Scientist: The target is a CoA pyrophosphatase from Crocinitomicaceae, possibly just one domain of it. The site spans an acidic loop and neighbouring helices and strands, and the binder is an antibody Fv.

Target sequence: MKLTIHEIRETLKLGLPGEEAHIPMSPTGRGRSSEAKRNAKNFKESAVALVLYESENKLNGILTERSPYKGLHSGEICLPGGKMETFDEDLKATALRECVEETGLKYEGFDFMGELTPVFIPVSNFSIQPFVFHYKSQPLFYPDTREVAEIFSFPIAQLLEKDVIKKTKIELSGRRFLDDIPYFDINNKVVWGATALILHEFKQLIGSPR

Starting Fv: VH: EVQLQESGPSLVKPSQTLSLTCSVTGDSITKRNWSWIRKFPGNKLEYMGYIDKDGKAYYHPSLKSRISITRDTSKNQYYLQLNSVTTEDTATYYCARLAKGYWGQGTSVTVSS VL: DIVLTQSPATLSVTPGDSVSLSCRASQSVGWFLHWYQQKSHESPRLLIKYANERLSGIPSRFSGSGSGTDFTLSINSVETEDFGMYFCQQSFGRLRTFGGGTKLEIK

Here is the predicted structure of the unmutated complex.
């Protein structure tokens, strides 16, 4: 598949890889998001933005590193996004608002491409709806340093590299650890958890022959 | 599938309180924002306010002293109360789920002696 | 308070003509601009979300464009069923607002 905005937009219309594409990046023993969500009560809604832009005839994505003082997800590599607020019209509005607030990108630069499969995080009781956007110009970042320590770009083609997925040990609070956790090695950063699930589905979407 | 229907009086006297009900079927009112909008003679639309998924209401500043939006989750209904009406409150009143483009059929209310 | 100014107030056309309706916001609303059609004795019908996203079931002759403060609804080859009122609505601010409307009528 050729990595262009046009080809990806068309592929998003044809159907998604779905929850099967999340499994390789899921911790051992984690069930499907749809099943876990059906069993949850009063879960919280959130949305994230997979923002694509073209530079030097290459397609790039955008990731953030969370600020160390921001409680949950401190220092974690995430897609831009956040919790739905009551004034958001829908989750697409949530994704755009949070992305603009965190990155300083301008609303006018975004073009909607499609949705990816939701991820449910049982530990935090959050449902995450990913949205795919095209940013139509070269991004100029003005990070909200209260929420974001760094914003960085990466070539989307990296997701298709043979050794991009690795395994590591993840330290939890209180000297507890998760062993053998799959992650994307993107710019020498460890991208795991919900972000890795979302990126793995996107990897399958763009890696499928047409 | 999601349906909204307004009900209430078609005639209200000046200085009285206008009370309208929106009955919602096909979705729960505890999941999203639900709005009241009115259309004046002359085809002008005014967004009056909404009630959010937690039951907190938000109002247009010009109406804030006179308006109340409430709900009854057991009936899946939400309500508009507009106090101290005048002839300028004569309008067609709609309940709506704006983000999805779902509107009730509207109810015409005349404020007249 | 975000004011939406629609122009023209009335647009008289013959079926088959192509037309553009304007909506201008008093401050930037990004993409948070939506278009409604309302025919006589009907509820408003959402045509376009987020400036340019046509809803399912809306004929392809309708399209939206613009961002920030200037927005356009275009109708290519107007049909007799298209006559009525057209409103823009913004959802950028916590207080939603509507434009004053454009009446599309037969010449």
């Amino acid at each position: 598949m050729k990595l262009t905005i046009h080809e990806i937009r068309e592929t998003l219309k044809l159907g998604l890889p779905g929850e099967e594409a999340h499994i390789p990046m899921s911790p051992t023993g984690r069930g499907r998001s749809s099943e876990a969500k059906r069993n949850a009560k009063n879960f919280k809604e959130s949305a994230v933005a997979l923002v694509l832009y073209e530079s030097e005839n290459k397609l790039n994505g955008i990731l953030t590193e969370r600020s160390p003082y921001k409680g949950l997800h401190s220092g974690e590599i995430c897609l831009p996004g956040g919790k739905m607020e009551t004034f958001d019209e829908d989750l697409k509005a949530t994704a755009l608002r949070e992305c603009v607030e965190e990155t300083g990108l301008k609303y006018e630069g975004f073009d909607f491409m499609g949705e990816l499969t939701p991820v449910f995080i049982p530990v935090s009781n959050f449902s995450i709806q990913p949205f795919v956007f095209h940013y139509k110009s070269q991004p100029l970042f003005y990070p909200d340093t209260r929420e974001v320590a760094e914003i960085f770009s990466f070539p989307i083609a990296q997701l298709l590299e043979k050794d991009v997925i690795k395994k590591t040990k993840i330290e939890l609070s209180g000297r507890r650890f998760l062993d053998d956790i799959p992650y994307f090695d993107i710019n020498n950063k460890v991208v795991w958890g919900a972000t890795a699930l979302i990126l793995h589905e996107f990897k399958q979407l763009i890696g499928s022959p047409r | 599938e999601v349906q909204l229907q307004e009900s209430g009086p078609s005639l209200v006297k000046p200085s009285q309180t206008l009370s309208l009900t929106c009955s919602v079927t096909g979705d729960s009112i505890t999941k999203r924002n639900w709005s009241w909008i009115r259309k004046f003679p002359g085809n002008k639309l005014e967004y009056m306010g909404y009630i959010d998924k937690d039951g907190k209401a938000y109002y247009h500043p010009s109406l804030k002293s006179r308006i109340s939006i409430t709900r009854d989750t057991s009936k899946n209904q939400y309500y508009l109360q507009l106090n101290s009406v005048t002839t300028e409150d004569t309008a067609t009143y709609y309940c709506a789920r704006l983000a999805k483009g779902y509107w009730g059929q509207g109810t015409s209310v005349t404020v007249s002696s | 308070d975000i004011v939406l100014t629609q122009s023209p107030a009335t647009l008289s056309v013959t079926p088959g003509d192509s037309v553009s309706l304007s909506c201008r916001a008093s401050q930037s609303v990004g993409w948070f601009l939506h278009w409604y059609q309302q025919k006589s004795h009907e509820s408003p019908r959402l045509l376009i979300k987020y400036a340019n996203e046509r809803l399912s079931g809306i004929p392809s002759r309708f399209s939206g464009s613009g961002s920030g403060t200037d927005f356009t609804l275009s109708i290519n080859s107007v049909e007799t069923e298209d006559f009525g009122m057209y409103f823009c609505q913004q959802s950028f601010g916590r207080l939603r607002t509507f434009g004053g409307g454009t009446k599309l009528e037969i010449k």

How should I read the results?

Colleague: Every structure and binding effect here is computed, not measured. H: and L: mark the binder's heavy and light chains, each numbered sequentially, and unprefixed residues belong to the target. Each variant is built on and compared with the reference, the best design so far.

Scientist: What does H:R32G, in CDR-H1, do?

Colleague: Computed binding goes down sharply. The arginine forms a salt bridge with E45, and with glycine the Fv has no reliably predicted placement. Losing that charge pair is a likely cause, though glycine may also loosen the loop.

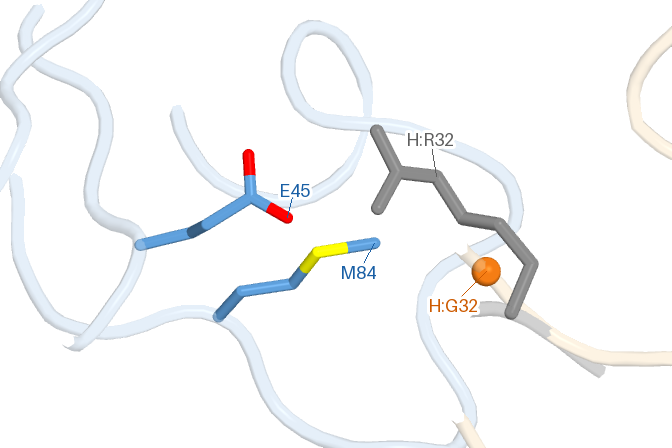
H:R32G near E45 and M84, with the old side chain gray, the new one orange and target residues blue. In every panel, a dashed line is a polar contact in that particular model; some don't hold up in repeat predictions, and the text doesn't count them.

Scientist: And H:D52H, in CDR-H2?

Colleague: Computed binding goes far down. The aspartate rests against T86, whereas the histidine variant gives no dependable complex to inspect. A rigid ring may fit poorly there.

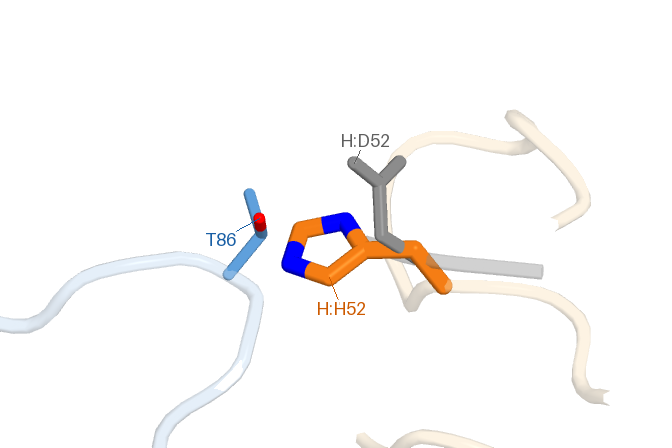
H:D52H beside T86.

Scientist: What about H:W34R in CDR-H1 with H:A99L in CDR-H3?

Colleague: Computed binding goes up a great deal, and this becomes the reference. Neither residue at H:34 keeps steady contact with the target. At H:99, both alanine and leucine lie against E89, where the larger side chain could cover more of the glutamate's carbon stem. Meanwhile L:K49 loses its salt bridge with D90, and L:S91 its packing on E89. The contacts don't explain so large a gain, and neither change can be credited alone.

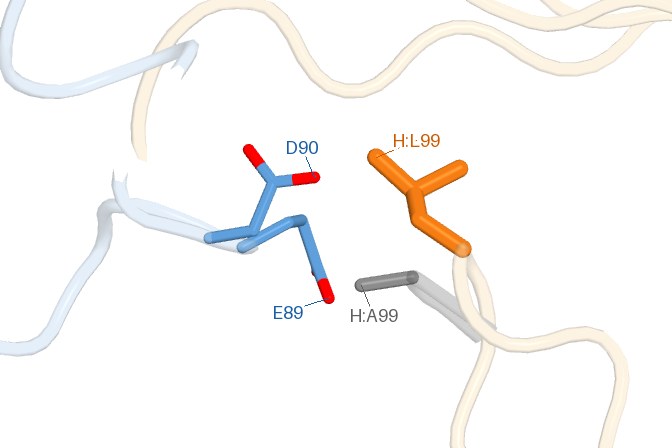
H:A99L with E89 and D90.

Scientist: How does H:K53R in CDR-H2 fare with L:S91T in CDR-L3?

Colleague: Up goes computed binding, so both are carried forward. The lysine lies against T86; arginine keeps that contact, reaches M84 and hydrogen-bonds to its backbone. Threonine's extra methyl group turns a glancing contact with E89 into packing. Elsewhere, H:L98 settles against E89, L:F32 meets L96, and L:S28 hydrogen-bonds to E108. The pair seems to give a closer fit.

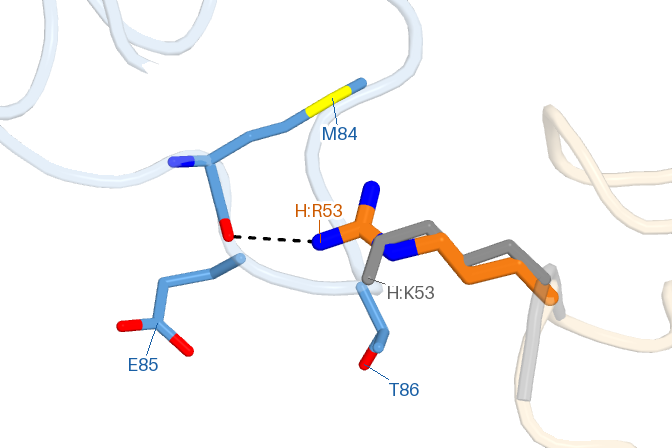
H:K53R alongside M84, E85 and T86.

Scientist: What happens with L:W31I, in CDR-L1?

Colleague: Computed binding goes up, making this the reference. Tryptophan touches F110 and hydrogen-bonds to the backbone of Y107 and F110. Isoleucine cannot make those bonds, but sits against both L96 and F110, suggesting that a compact hydrophobic side chain suits this patch. Framework residue L:S67 also gains a hydrogen bond to the E108 backbone, although L:K49 now lies near the similarly charged K92.

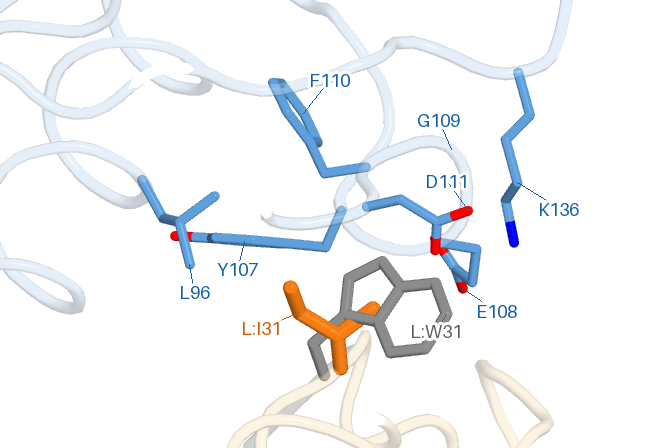
L:W31I among L96, Y107, E108 and F110.

Scientist: And L:R94W, in CDR-L3?

Colleague: Computed binding stays about level, so the arginine remains. Both side chains lie against F87. Each has a flat group that can cover an aromatic ring, which may make them interchangeable here.

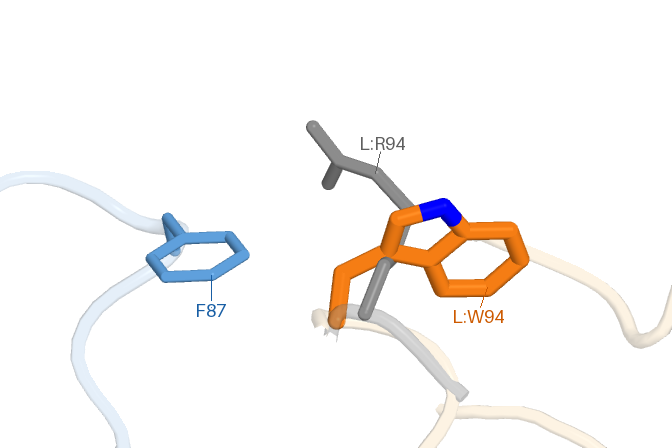
L:R94W next to F87.

Scientist: Suppose L:Y50L in CDR-L2 is paired with L:G93Y in CDR-L3?

Colleague: That sends computed binding down. L:Y50 hydrogen-bonds to D90 and the A93 backbone while fitting against D90, K92 and L96. Leucine, with no ring or hydroxyl, keeps only K92. The new tyrosine at L:93 merely grazes F87, as glycine does, and L:S67 loses its bond to E108. I suspect the loss of L:Y50, but the changes aren't separated.

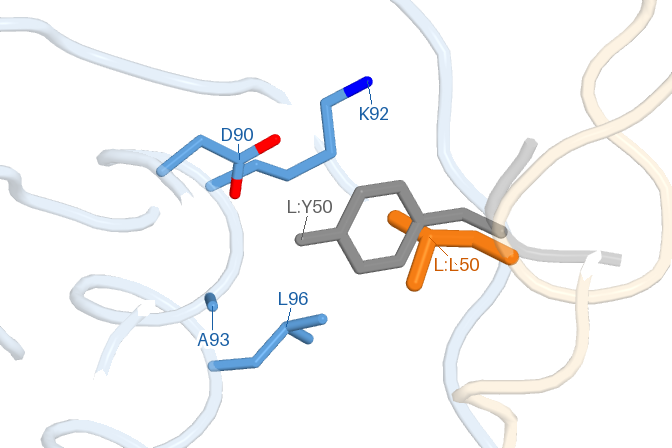
L:Y50L with D90, K92, A93 and L96.

Scientist: What comes of L:R96K, in CDR-L3?

Colleague: Computed binding hardly moves, and the reference stands. Arginine forms a salt bridge with E89 and a hydrogen bond to the F87 backbone, while lysine only brushes both residues. New hydrogen bonds from H:R53 to the E85 backbone and from L:S67 to K136 may compensate, though L:E53 also ends up near the like charge of E115.

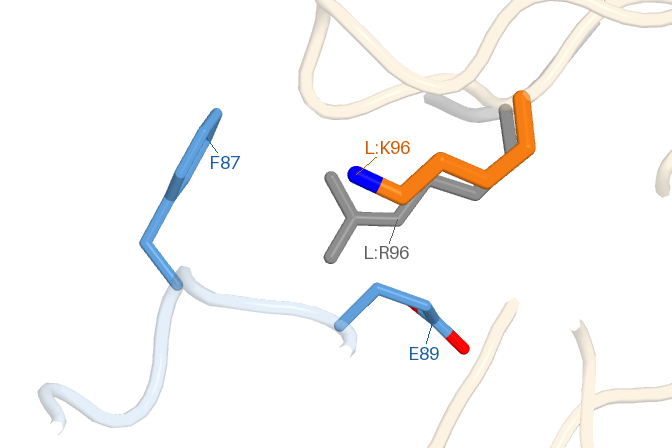
L:R96K near F87 and E89.

Scientist: How about H:R32E together with L:Y50N?

Colleague: Computed binding goes down steeply. H:R32 pairs with E45 and lies against M84; glutamate, which E45 would be expected to repel, holds no lasting contact. Nor does the short asparagine that replaces the tyrosine. L:I31 shifts from F110 to Y107, and hydrogen bonds from L:S28 to E108 and L:N52 to D111 disappear. A new one from H:Y58 to T86 apparently cannot make up for all this.

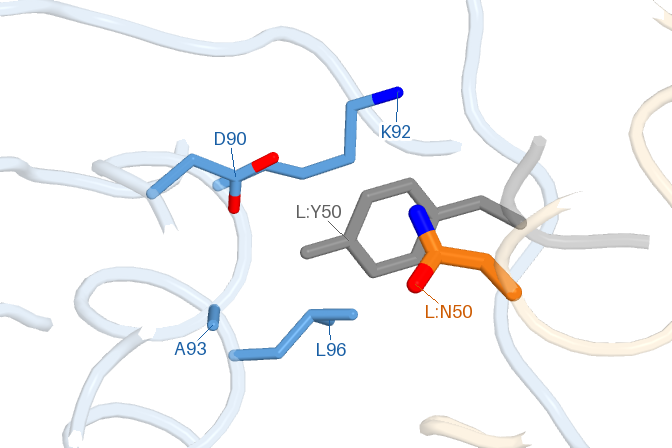
L:Y50N with D90, K92, A93 and L96.

Scientist: And L:E53P in CDR-L2 with L:R96E?

Colleague: There is a large drop in computed binding. In the reference, L:E53 forms a salt bridge with K92 and touches F112, while L:R96 pairs with E89. The variant's placement is too uncertain to read contacts from, but proline removes one charge partner and glutamate would put an acid beside E89. Either could be damaging.

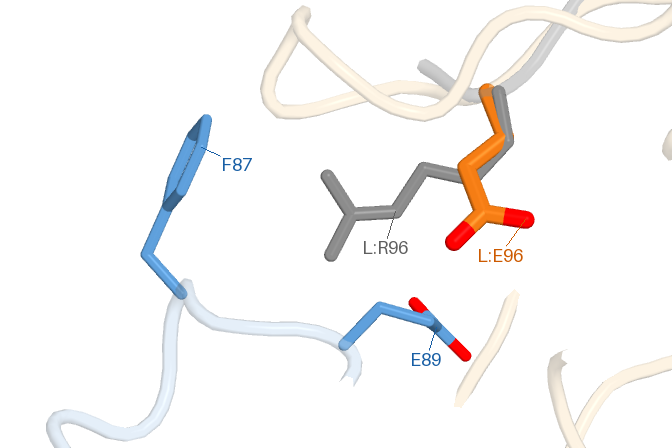
L:R96E near F87 and E89, with the variant overlaid on the reference pose.

Scientist: What does H:R32I do in combination with L:R94N?

Colleague: It brings computed binding down. Isoleucine gives up both E45 and M84 and only skims E89. Asparagine still lies against F87, as arginine does. That points toward H:R32, consistent with the glycine variant, although asparagine's smaller surface may contribute.

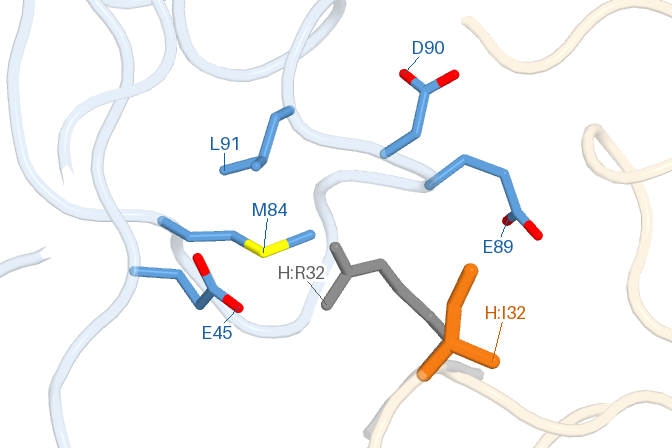
H:R32I with E45, M84 and E89.

Scientist: What about H:L98K in CDR-H3 plus L:E53Y?

Colleague: Computed binding goes down by a wide margin. Lysine keeps leucine's contact with E89 and adds a salt bridge, while tyrosine keeps F112 but loses the charge pair with K92. So a new salt bridge doesn't guarantee a gain. Partly burying lysine's charge could be costly, but its share of the loss is unknown.

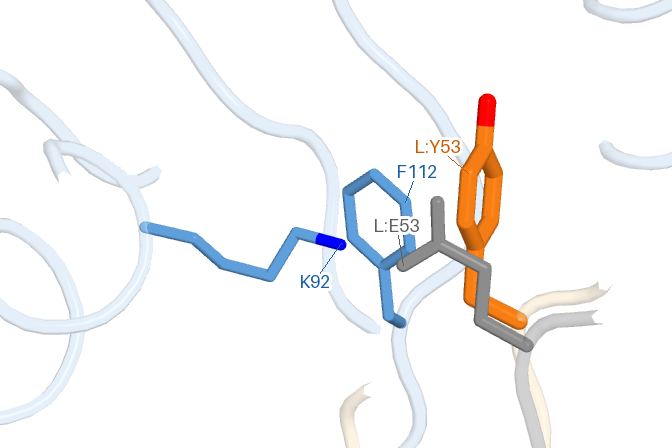
L:E53Y beside K92 and F112.

Scientist: And H:D54T in CDR-H2 with L:Y50P?

Colleague: Computed binding goes down heavily. H:D54 only grazes T86, whereas L:Y50 reaches D90, K92, A93 and L96. No trustworthy complex emerges for the variant. Proline seems the likelier cause, since it removes the ring and hydroxyl and constrains the backbone.

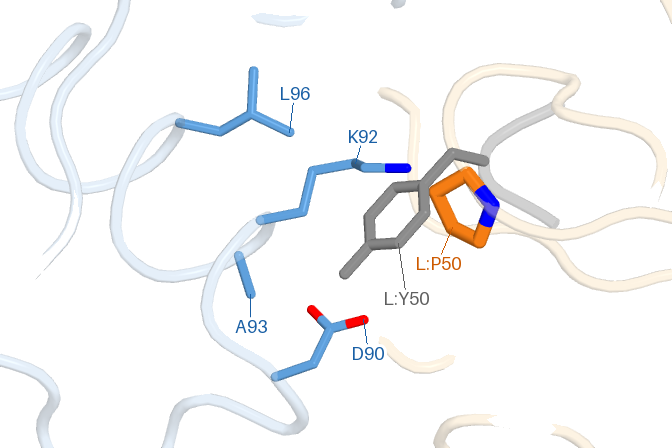
L:Y50P with D90, K92, A93 and L96, the variant superimposed on the reference pose.

Scientist: How does H:D52Q fare with L:S28R in CDR-L1?

Colleague: Computed binding is essentially unchanged, so neither is kept. Glutamine rests on T86 as aspartate does, and H:D54 moves against it too. Arginine turns serine's hydrogen bond with E108 into a salt bridge, but L:S67 loses its bond to that residue's backbone, perhaps cancelling the benefit. Glutamine's apparent tolerance suggests that histidine's problem at H:52 is shape more than the missing charge.

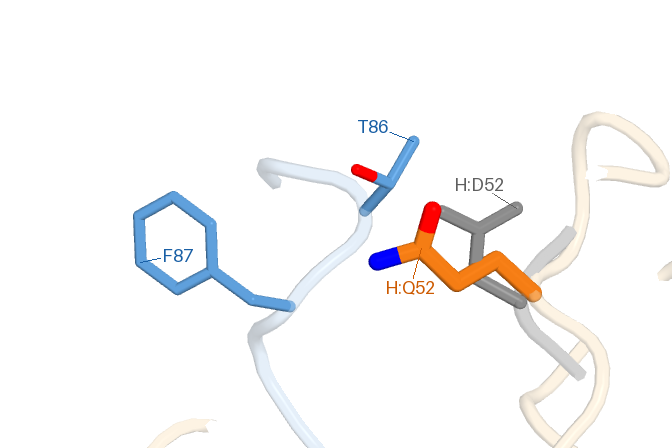
H:D52Q near T86 and F87.

Scientist: What if L:I31V accompanies L:R96K?

Colleague: Computed binding holds roughly steady, and the reference stays. Valine, one carbon smaller, trades packing on L96 and F110 for light touches on those residues, Y107 and E108. Lysine lies against E89 without arginine's salt bridge or backbone bond, and L:S67 loses its hydrogen bond to E108. These losses don't show in the outcome, so both positions seem to tolerate conservative changes.

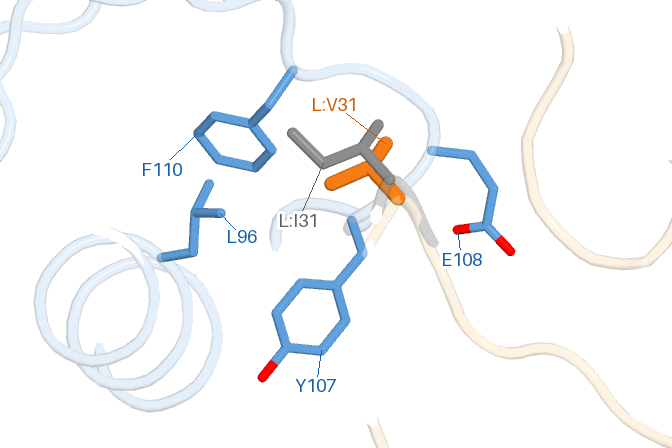
L:I31V among L96, Y107, E108 and F110.

Scientist: And L:E53R?

Colleague: Computed binding goes down. Arginine retains the contact with F112, but replaces the acid paired with K92 by a like charge. A new salt bridge on the other chain, from H:R53 to E45, isn't enough to offset it. This single change suggests that charge matters at L:53, in keeping with the proline and tyrosine variants.

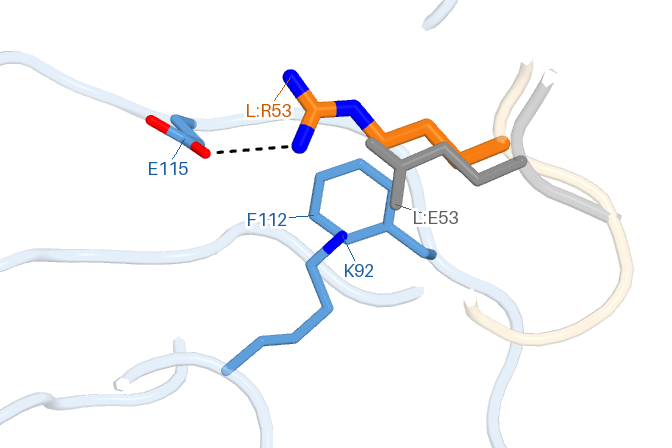
L:E53R with K92, F112 and E115.

Scientist: Which design comes out best overall?

Colleague: The one carrying H:W34R, H:K53R, H:A99L, L:W31I and L:S91T. Its computed binding is far above that of the starting Fv, and its interface is predicted with confidence.

Final Fv: VH: EVQLQESGPSLVKPSQTLSLTCSVTGDSITKRNRSWIRKFPGNKLEYMGYIDRDGKAYYHPSLKSRISITRDTSKNQYYLQLNSVTTEDTATYYCARLLKGYWGQGTSVTVSS VL: DIVLTQSPATLSVTPGDSVSLSCRASQSVGIFLHWYQQKSHESPRLLIKYANERLSGIPSRFSGSGSGTDFTLSINSVETEDFGMYFCQQTFGRLRTFGGGTKLEIK

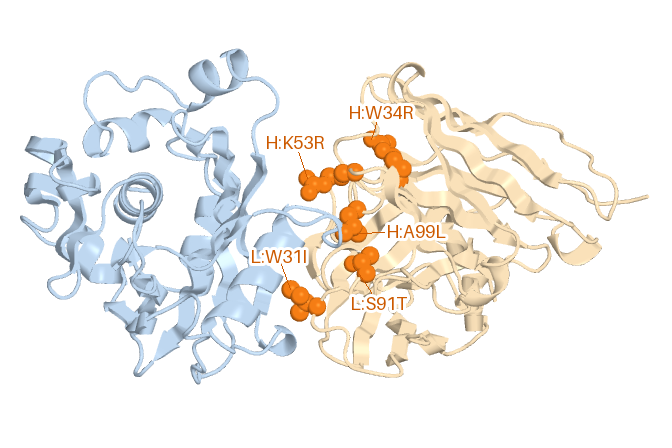
The whole final complex, with the target pale blue, the binder pale orange and side chains that differ from the start as orange spheres.

Scientist: So what does this target want from a binder?

Colleague: The predictions favor matched charges at two points: arginine at H:32 facing E45, and glutamate at L:53 facing K92. They also favor tyrosine at L:50, hydrogen-bonding to D90 and the A93 backbone, though its replacements all come with a second change. The L96 and F110 patch prefers a compact hydrophobe at L:31, isoleucine or apparently valine, over tryptophan.

Along the acidic loop, the favored arrangement has arginine at H:53 reaching M84, leucines at H:98 and H:99 against E89, and arginine or lysine at L:96. Threonine at L:91 and arginine at H:34 belong to improved pairs, but their own roles are unresolved. F87 accepts arginine or tryptophan at L:94.

The predictions argue against removing the charge at H:32, reversing it at L:53, or placing histidine at H:52. With less certainty, they also disfavor acids facing E45 or E89, prolines in CDR-L2, and giving up an existing salt bridge to build another.